# Shaping an antibody around a target asparagine

An asparagine in a loop just beyond a helix lies at the centre of this site, where both antibody chains converge on it. Its side-chain amide can both donate and accept hydrogen bonds. The target is a peptidoglycan binding-like domain-containing protein from unclassified Candidatus Omnitrophota, and the binder is an antibody Fv.

Target sequence: MSRIGQEASLDSQIGEVKQRLSVKQIQTALKNAGYFQGEVDGKMGKQTRQAIRDFQKANNLQVDGRVGKNTSKALLAYLENKVK

Starting design: VH: QVQLVQSGAEVKKPGSSVKVSCKASGGTFRHFIISWVRQAPGQGLEWMGWINARFGITNYAQKFQGRVIITADESSNTAYMELNSLKSEDTAVYYCAKKDIPPGYGPYGTTSDALDIWGQGTMVTVSS VL: DIVLTQTPLSLPVSLGDQASISCRSSQSVLESGFESLVHWYLQKPGQSPKLLIYKTSNRASGVPDRFSGSGSGTDFTLKISRVEAEDLGVYFCSQLSYNGQYTFGAGTKLELK

Predicted structure:
Amino acid sequence: MSRIGQEASLDSQIGEVKQRLSVKQIQTALKNAGYFQGEVDGKMGKQTRQAIRDFQKANNLQVDGRVGKNTSKALLAYLENKVK
Amino acid sequence: QVQLVQSGAEVKKPGSSVKVSCKASGGTFRHFIISWVRQAPGQGLEWMGWINARFGITNYAQKFQGRVIITADESSNTAYMELNSLKSEDTAVYYCAKKDIPPGYGPYGTTSDALDIWGQGTMVTVSS
Amino acid sequence: DIVLTQTPLSLPVSLGDQASISCRSSQSVLESGFESLVHWYLQKPGQSPKLLIYKTSNRASGVPDRFSGSGSGTDFTLKISRVEAEDLGVYFCSQLSYNGQYTFGAGTKLELK
Repeated sequence: MSRIGQEASLDSQIGEVKQRLSVKQIQTALKNAGYFQGEVDGKMGKQTRQAIRDFQKANNLQVDGRVGKNTSKALLAYLENKVK
Repeated sequence: QVQLVQSGAEVKKPGSSVKVSCKASGGTFRHFIISWVRQAPGQGLEWMGWINARFGITNYAQKFQGRVIITADESSNTAYMELNSLKSEDTAVYYCAKKDIPPGYGPYGTTSDALDIWGQGTMVTVSS
Repeated sequence: DIVLTQTPLSLPVSLGDQASISCRSSQSVLESGFESLVHWYLQKPGQSPKLLIYKTSNRASGVPDRFSGSGSGTDFTLKISRVEAEDLGVYFCSQLSYNGQYTFGAGTKLELK
């Protein structure tokens, strides 16, 4: 039944649904948070990876340039209230 | 001006638990990362863990993993540190301290990971 | 993970002396070119620690210019050009690691001879 966008987020069948952010969502969140000035193009380039690391350091996250569980959790807040 | 005010001194028996509060006034609490740092009598500073209250993310020093629980309540601008299974060597002054989550890096803001404001400390004595 | 080694552990001085305190990190920045910088705190008797220097060399607000910090890689130094009575206490260096954990040096007690 639930084959929509296969792997569009976490491989979730449980109430603990954790969304995987698309690269465009990551770039938008980083831009709203002030870490990314490039174009939201959906490409995980050097500029985007550096912005991820800068965001991680600022939030005391593990600075690995990877958008894992905790980094996603933090980035989500910048997608919900971007129009502020 | 940001101020962190902690709960009062406590005397505890071995095997019990303590929960220390840290109330922030001034600034924007949801933009704080609150660390807990302790200091045994005559000793140095020992970092225990932090909470990023906005995102509900915690990080604990390995020594305290499994015994410490750090929480935060945005509605009261208060962070809490609970230490379980107390031993006499847990006798110390417990500090909360904060850093800000910056709005950005580079042109949108500059910050450090330094702990710029500290609470007054809470003495916890564990004795039989 | 990171161990910060401070030397000396005790530094007896006379007022007006220069003082120098060393902090050495067991780890330096490697993987991404990302730098982990050192911060310095002063704890006066009976008080909470207070930030003096952040990011190795930047004085916190209200800190006199007789305090200066320097260093890079694994070696960091705090200097006081002319020690005043209000400078007495214990100095701690601190660092945030890549895994988001703080560590403190053991402290240096600045005290009168």

All structures and binding outcomes here are computed predictions, with no measurements behind them. Binder residues are marked HC (heavy chain) or LC (light chain), and unmarked residues belong to the target. Numbering runs sequentially along each chain.

The asparagine is N60. At the start, it hydrogen-bonds with HC K99 and LC Y102 and nestles against HC I33, HC W50 and LC L96. Nearby, CDR-H2 lies along the target helix bearing N70 and Y78, while CDR-L1 meets K57. Each trial modifies the incumbent, the best design so far.

## Trial 1

HC G104→R with LC Y102→R reduces predicted binding. LC R102 only brushes N60, losing the tyrosine's hydrogen bond, and HC R104 remains as marginal as the glycine. A salt bridge appears between HC D113 and K57, but the loss at N60 may outweigh it.

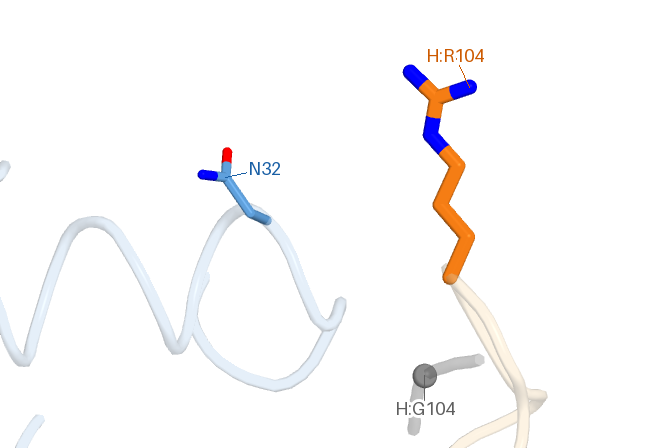
HC G104→R near target N32, with the old binder overlaid on the new pose (old side chain gray, new orange, target blue). Throughout, dashed lines are the polar contacts of just the one model drawn; the text follows the consensus of the predictions, so the two can differ.

## Trial 2

HC I57→K with HC P102→A gives a far poorer predicted binder. In the incumbent, HC I57 rests against L61, N70 and K73, and HC P102 against A58. The variant cannot be placed reliably. Positive charge beside K73 may be unfavorable, and removing proline may loosen CDR-H3.

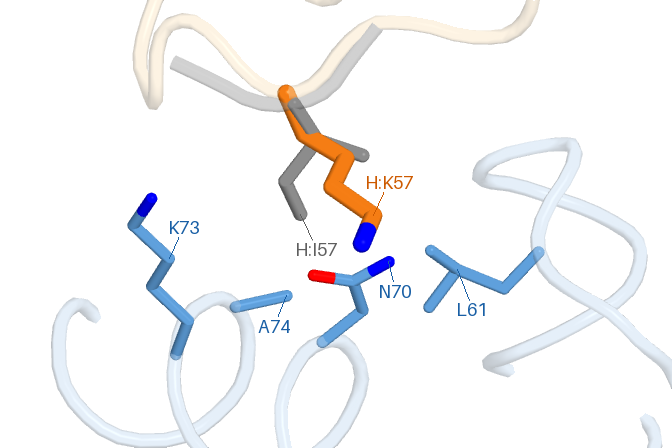
HC I57→K overlaid on the earlier pose, with target L61, N70, K73 and A74.

## Trial 3

LC F34→I with LC L96→T is predicted to be very harmful. The original phenylalanine lies against K57 and V63, and the leucine against N60. No dependable pose emerges, though both replacements are smaller and beta-branched, and might fill these spaces poorly.

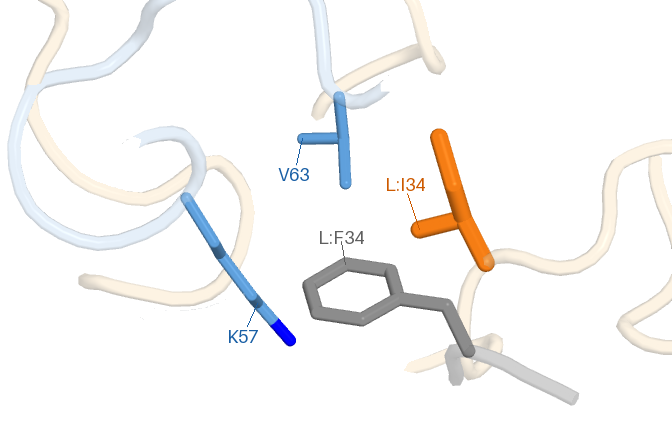
LC F34→I overlaid on the earlier pose, with target K57 and V63.

## Trial 4

With HC F55→R and HC K99→N, predicted binding is greatly reduced. HC F55 covers A74 and A77, a nonpolar patch probably ill suited to arginine. HC K99 hydrogen-bonds to N60 and the A58 backbone, which the shorter asparagine may fail to reach. The variant's pose is too uncertain to check either idea.

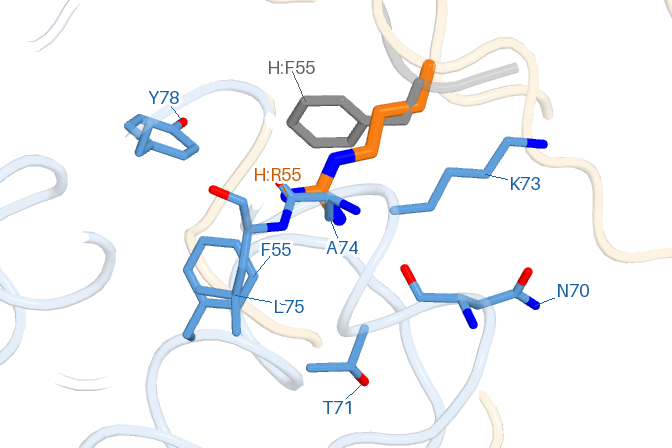
HC F55→R overlaid on the earlier pose, with target residues including K73, A74 and Y78.

## Trial 5

HC G104→V with HC D113→F is far inferior by the score. The glycine only skims A33, G34 and Y35, and the aspartate grazes K57 and N60. Such faint contacts do not explain why the variant lacks a credible pose; added bulk may disturb CDR-H3 itself.

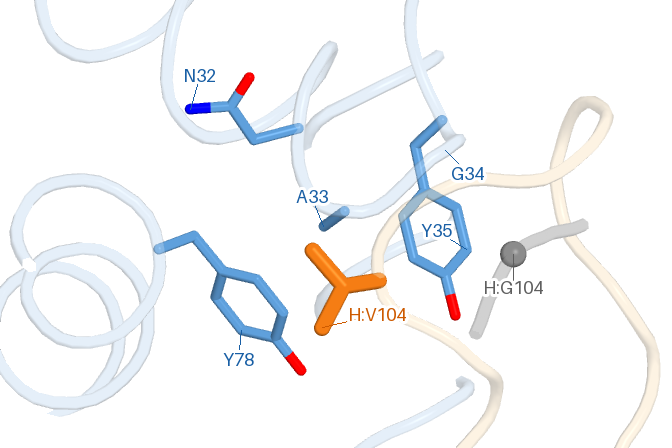
HC G104→V overlaid on the earlier pose, near target A33, G34 and Y35.

## Trial 6

HC G104→P with LC F34→Y improves predicted binding, and both substitutions enter the incumbent. Proline settles against G34 and Y35, which glycine only skims. Tyrosine keeps the K57 contact, extends over R53 and D54, and hydrogen-bonds to D54, a natural partner for a hydroxyl. HC D113 also gains a salt bridge to K57. Either substitution could account for the benefit.

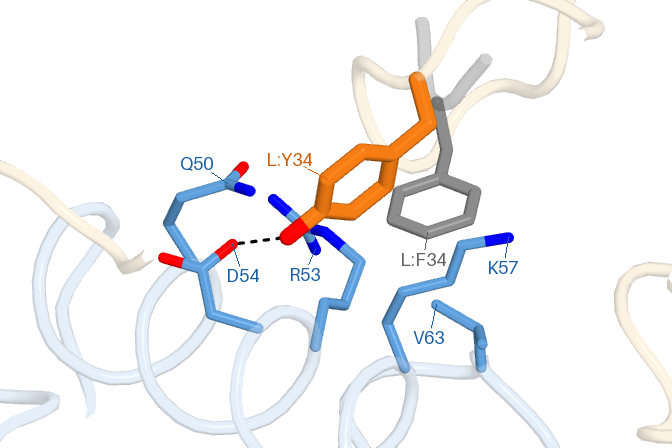
LC F34→Y with target Q50, R53, D54, K57 and V63.

## Trial 7

Combining HC I57→V and LC L96→P sharply reduces predicted binding. Valine shortens the side chain that meets L61, N70 and K73, while proline replaces a neighbor of N60 and may distort CDR-L3. Without a trustworthy pose, the new contacts are unknown.

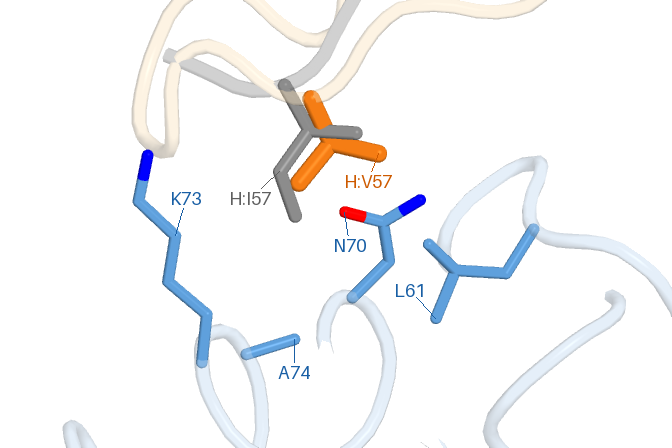
HC I57→V with target L61, N70, K73 and A74.

## Trial 8

HC I57→T with HC I101→M makes a much poorer predicted binder. The antibody adopts a different pose, in which threonine hydrogen-bonds to the N60 backbone instead of covering L61, N70 and K73. Methionine only grazes N59, where HC I101 sits snugly. The new polar contact seems a poor exchange for that packing.

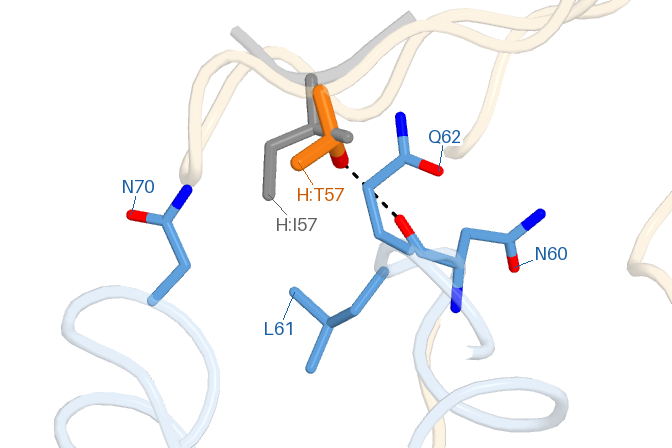
HC I57→T with target N60, L61, Q62 and N70, the old binder overlaid on the new pose.

## Trial 9

LC S32→L with LC Y34→K leaves predicted binding essentially unchanged, so the incumbent stays. Neither new residue holds a lasting contact. The backbone hydrogen bond from LC S32 to R53 disappears, as do the tyrosine's packing and its bond to D54. These contacts appear dispensable here, however convincing they look.

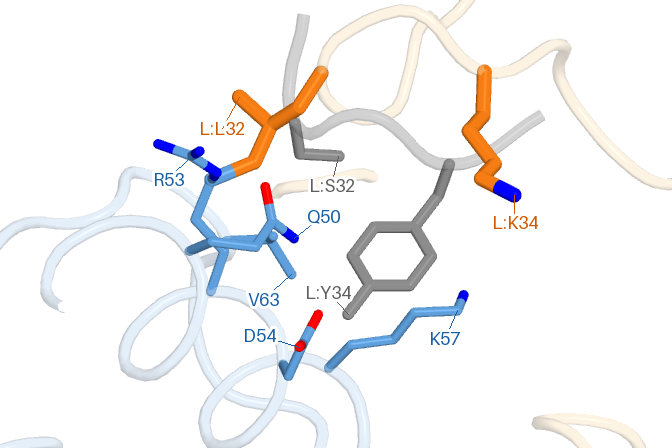
LC Y34→K and LC S32→L with target Q50, R53, D54, K57 and V63.

## Trial 10

HC R30→P with HC I33→Y is predicted to be harmful. HC position 30 has no stable contact before or after. The isoleucine fits against N59 and N60, whereas tyrosine engages only N59, hydrogen-bonding to its backbone. The pose shifts, perhaps to accommodate the ring: contacts form at N59 and N70, but packing at L61 and G34 and the K57 salt bridge are lost.

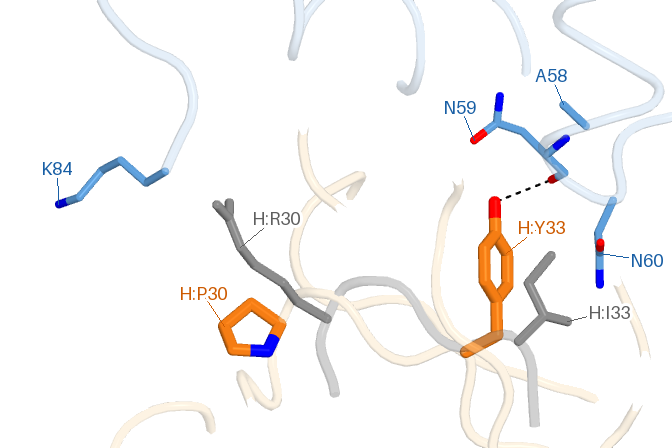
HC I33→Y and HC R30→P with target A58, N59, N60 and K84.

## Trial 11

The pair HC K99→N and LC S32→E is inferior by the score. Asparagine merely brushes N60, giving up lysine's hydrogen bonds to N60 and the A58 backbone. Glutamate loses the bond to R53 and just reaches Q50, and the pose shifts. Since trial 9 tolerates losing the R53 bond, the missing lysine is the likelier cause.

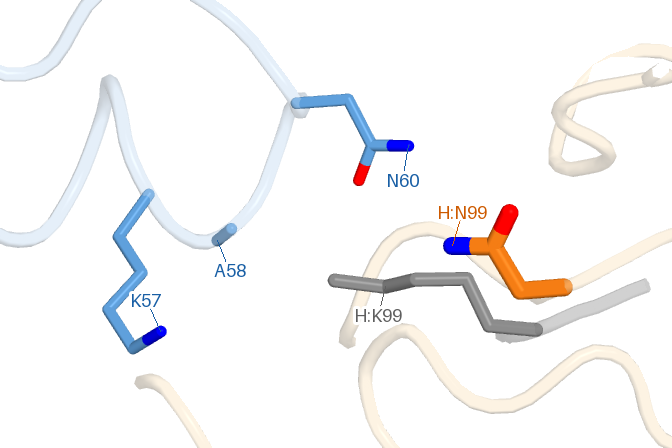
HC K99→N with target K57, A58 and N60.

## Trial 12

HC F55→A with LC Y98→W is predicted to be harmless, but is not carried forward. Alanine retains the A74 contact while losing those to K73 and A77. Tryptophan preserves the backbone hydrogen bond to V63 and adds packing against Q62 and V63. Elsewhere, HC R54 takes up A77 and LC Y34 loses its D54 bond. Gains and losses may roughly cancel.

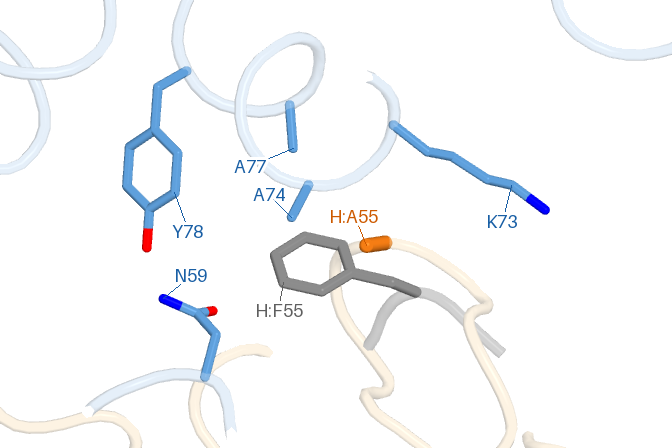
HC F55→A with target N59, K73, A74, A77 and Y78.

## Trial 13

LC N99→R with LC Y102→I yields a poorer predicted binder. LC position 99 grazes Q62 either way. Isoleucine has no hydroxyl to replace the tyrosine's bond to N60, and the bond from LC Y34 to D54 also goes. Together with trial 1, this suggests that the hydrogen bond from LC Y102 matters.

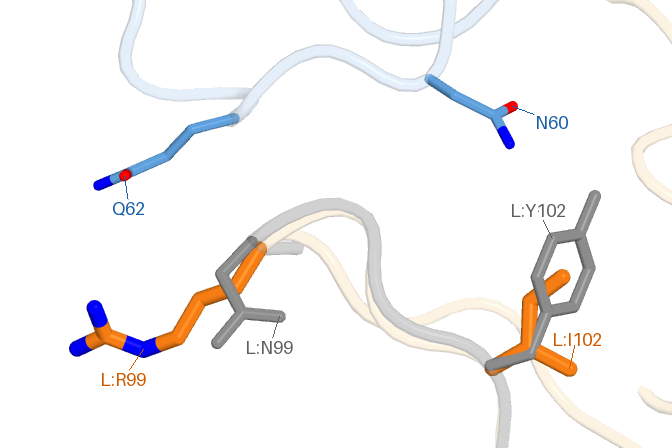
LC N99→R and LC Y102→I with target N60 and Q62.

## Trial 14

HC G106→S with LC S32→Y is superior by the score and becomes the incumbent. LC Y32 trades a backbone hydrogen bond for packing against R53, and aromatic rings generally pair well with arginine. LC Y34 gains hydrogen bonds to Q50 and the D54 backbone. HC position 106 makes no persistent contact in either form, so the tyrosine is the likelier contributor, although serine could influence loop shape.

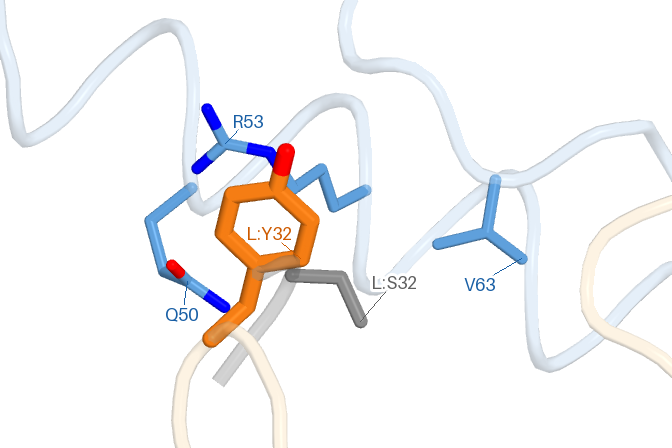
LC S32→Y with target Q50, R53 and V63.

## Trial 15

After HC Y105→L and LC N99→S, predicted binding is about the same, and the incumbent stands. Leucine drops the tyrosine's faint touch on G34, while serine grazes Q62 just as asparagine does. Both side chains seem peripheral.

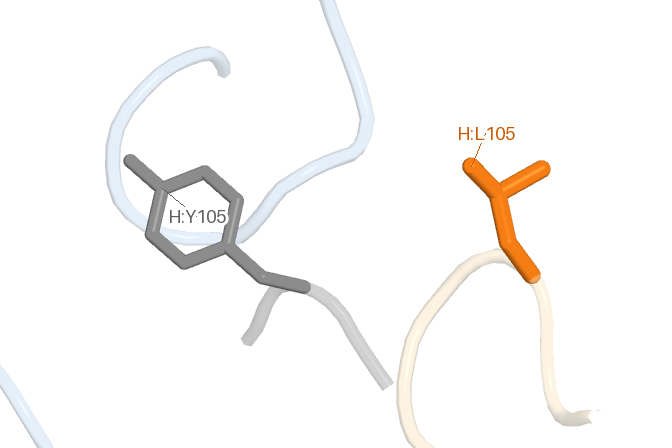
HC Y105→L, with the old binder overlaid on the new pose.

## Trial 16

HC Y105→L with LC Y98→S is roughly level by the score and is not adopted. This time leucine keeps the light contact with G34. Serine loses the ring's packing against V63 but retains the backbone-to-backbone hydrogen bond, which needs no particular side chain and may explain the tolerance.

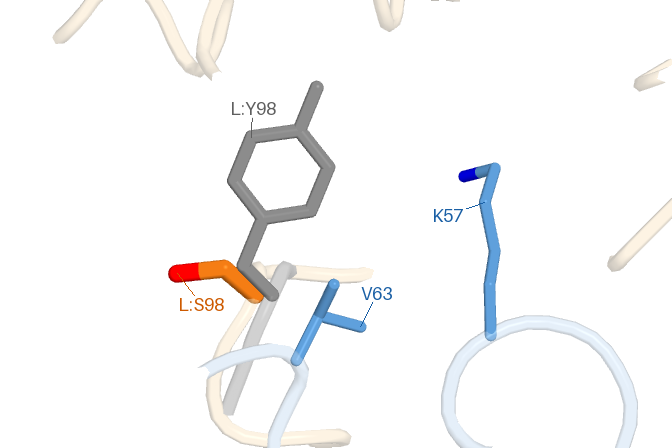
LC Y98→S with target K57 and V63.

## Trial 17

HC P104→G with LC Y98→S is predicted to be harmless, and the incumbent is retained. Serine again keeps the V63 backbone bond. Proline by now only skims A33, whereas glycine's backbone hydrogen-bonds to Y35. HC Y105 also gains a backbone bond to G34 and contact with D54, so a more flexible loop may find an equivalent fit.

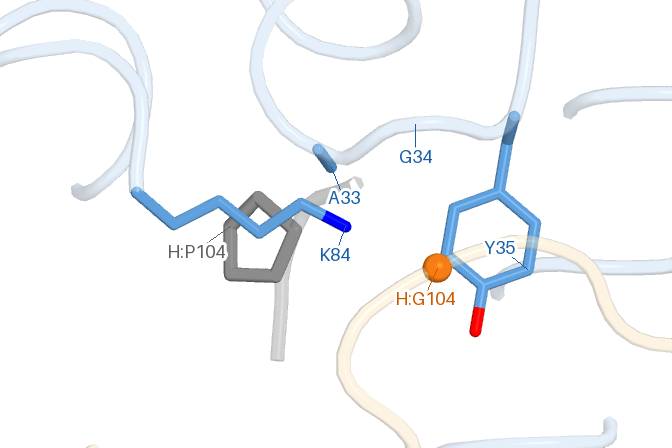
HC P104→G with target A33, G34, Y35 and K84, the old binder overlaid on the new pose.

## The resulting design

The best design overall comes from trial 14 and carries HC G104→P, HC G106→S, LC S32→Y and LC F34→Y. It is a far better predicted binder than the start, with moderate confidence in its modelled interface.

Final design: VH: QVQLVQSGAEVKKPGSSVKVSCKASGGTFRHFIISWVRQAPGQGLEWMGWINARFGITNYAQKFQGRVIITADESSNTAYMELNSLKSEDTAVYYCAKKDIPPPYSPYGTTSDALDIWGQGTMVTVSS VL: DIVLTQTPLSLPVSLGDQASISCRSSQSVLEYGYESLVHWYLQKPGQSPKLLIYKTSNRASGVPDRFSGSGSGTDFTLKISRVEAEDLGVYFCSQLSYNGQYTFGAGTKLELK

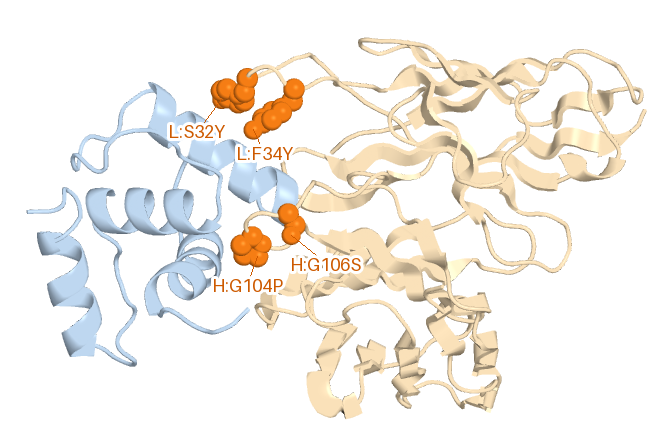
The final complex, with the target pale blue, the binder pale orange and side chains that differ from the start as orange spheres.

## What this target wants

Because every trial pairs substitutions, preferences at single positions are inferences. Around N60, the predictions favor side chains long enough to hydrogen-bond with it, HC K99 and LC Y102, within a nonpolar surround of HC I33, HC W50 and LC L96. They also favor isoleucine at HC position 57, against L61, N70 and K73: the variants carrying lysine, valine or threonine there all fare much worse.

Along the helix from Q50 to K57, tyrosines at LC positions 32 and 34 accompany the predicted gains, offering broad rings and, at LC 34, hydrogen bonds. They seem useful rather than essential, since leucine and lysine together are tolerated in an earlier incumbent. LC position 98 holds V63 through its backbone and accepts large or small side chains. HC position 104 accommodates proline or glycine, while variants with arginine or valine fare worse.

The predictions argue against removing the hydrogen-bond partners of N60, enlarging HC I33, replacing LC L96 with threonine or proline, and bringing positive charge to HC positions 55 and 57.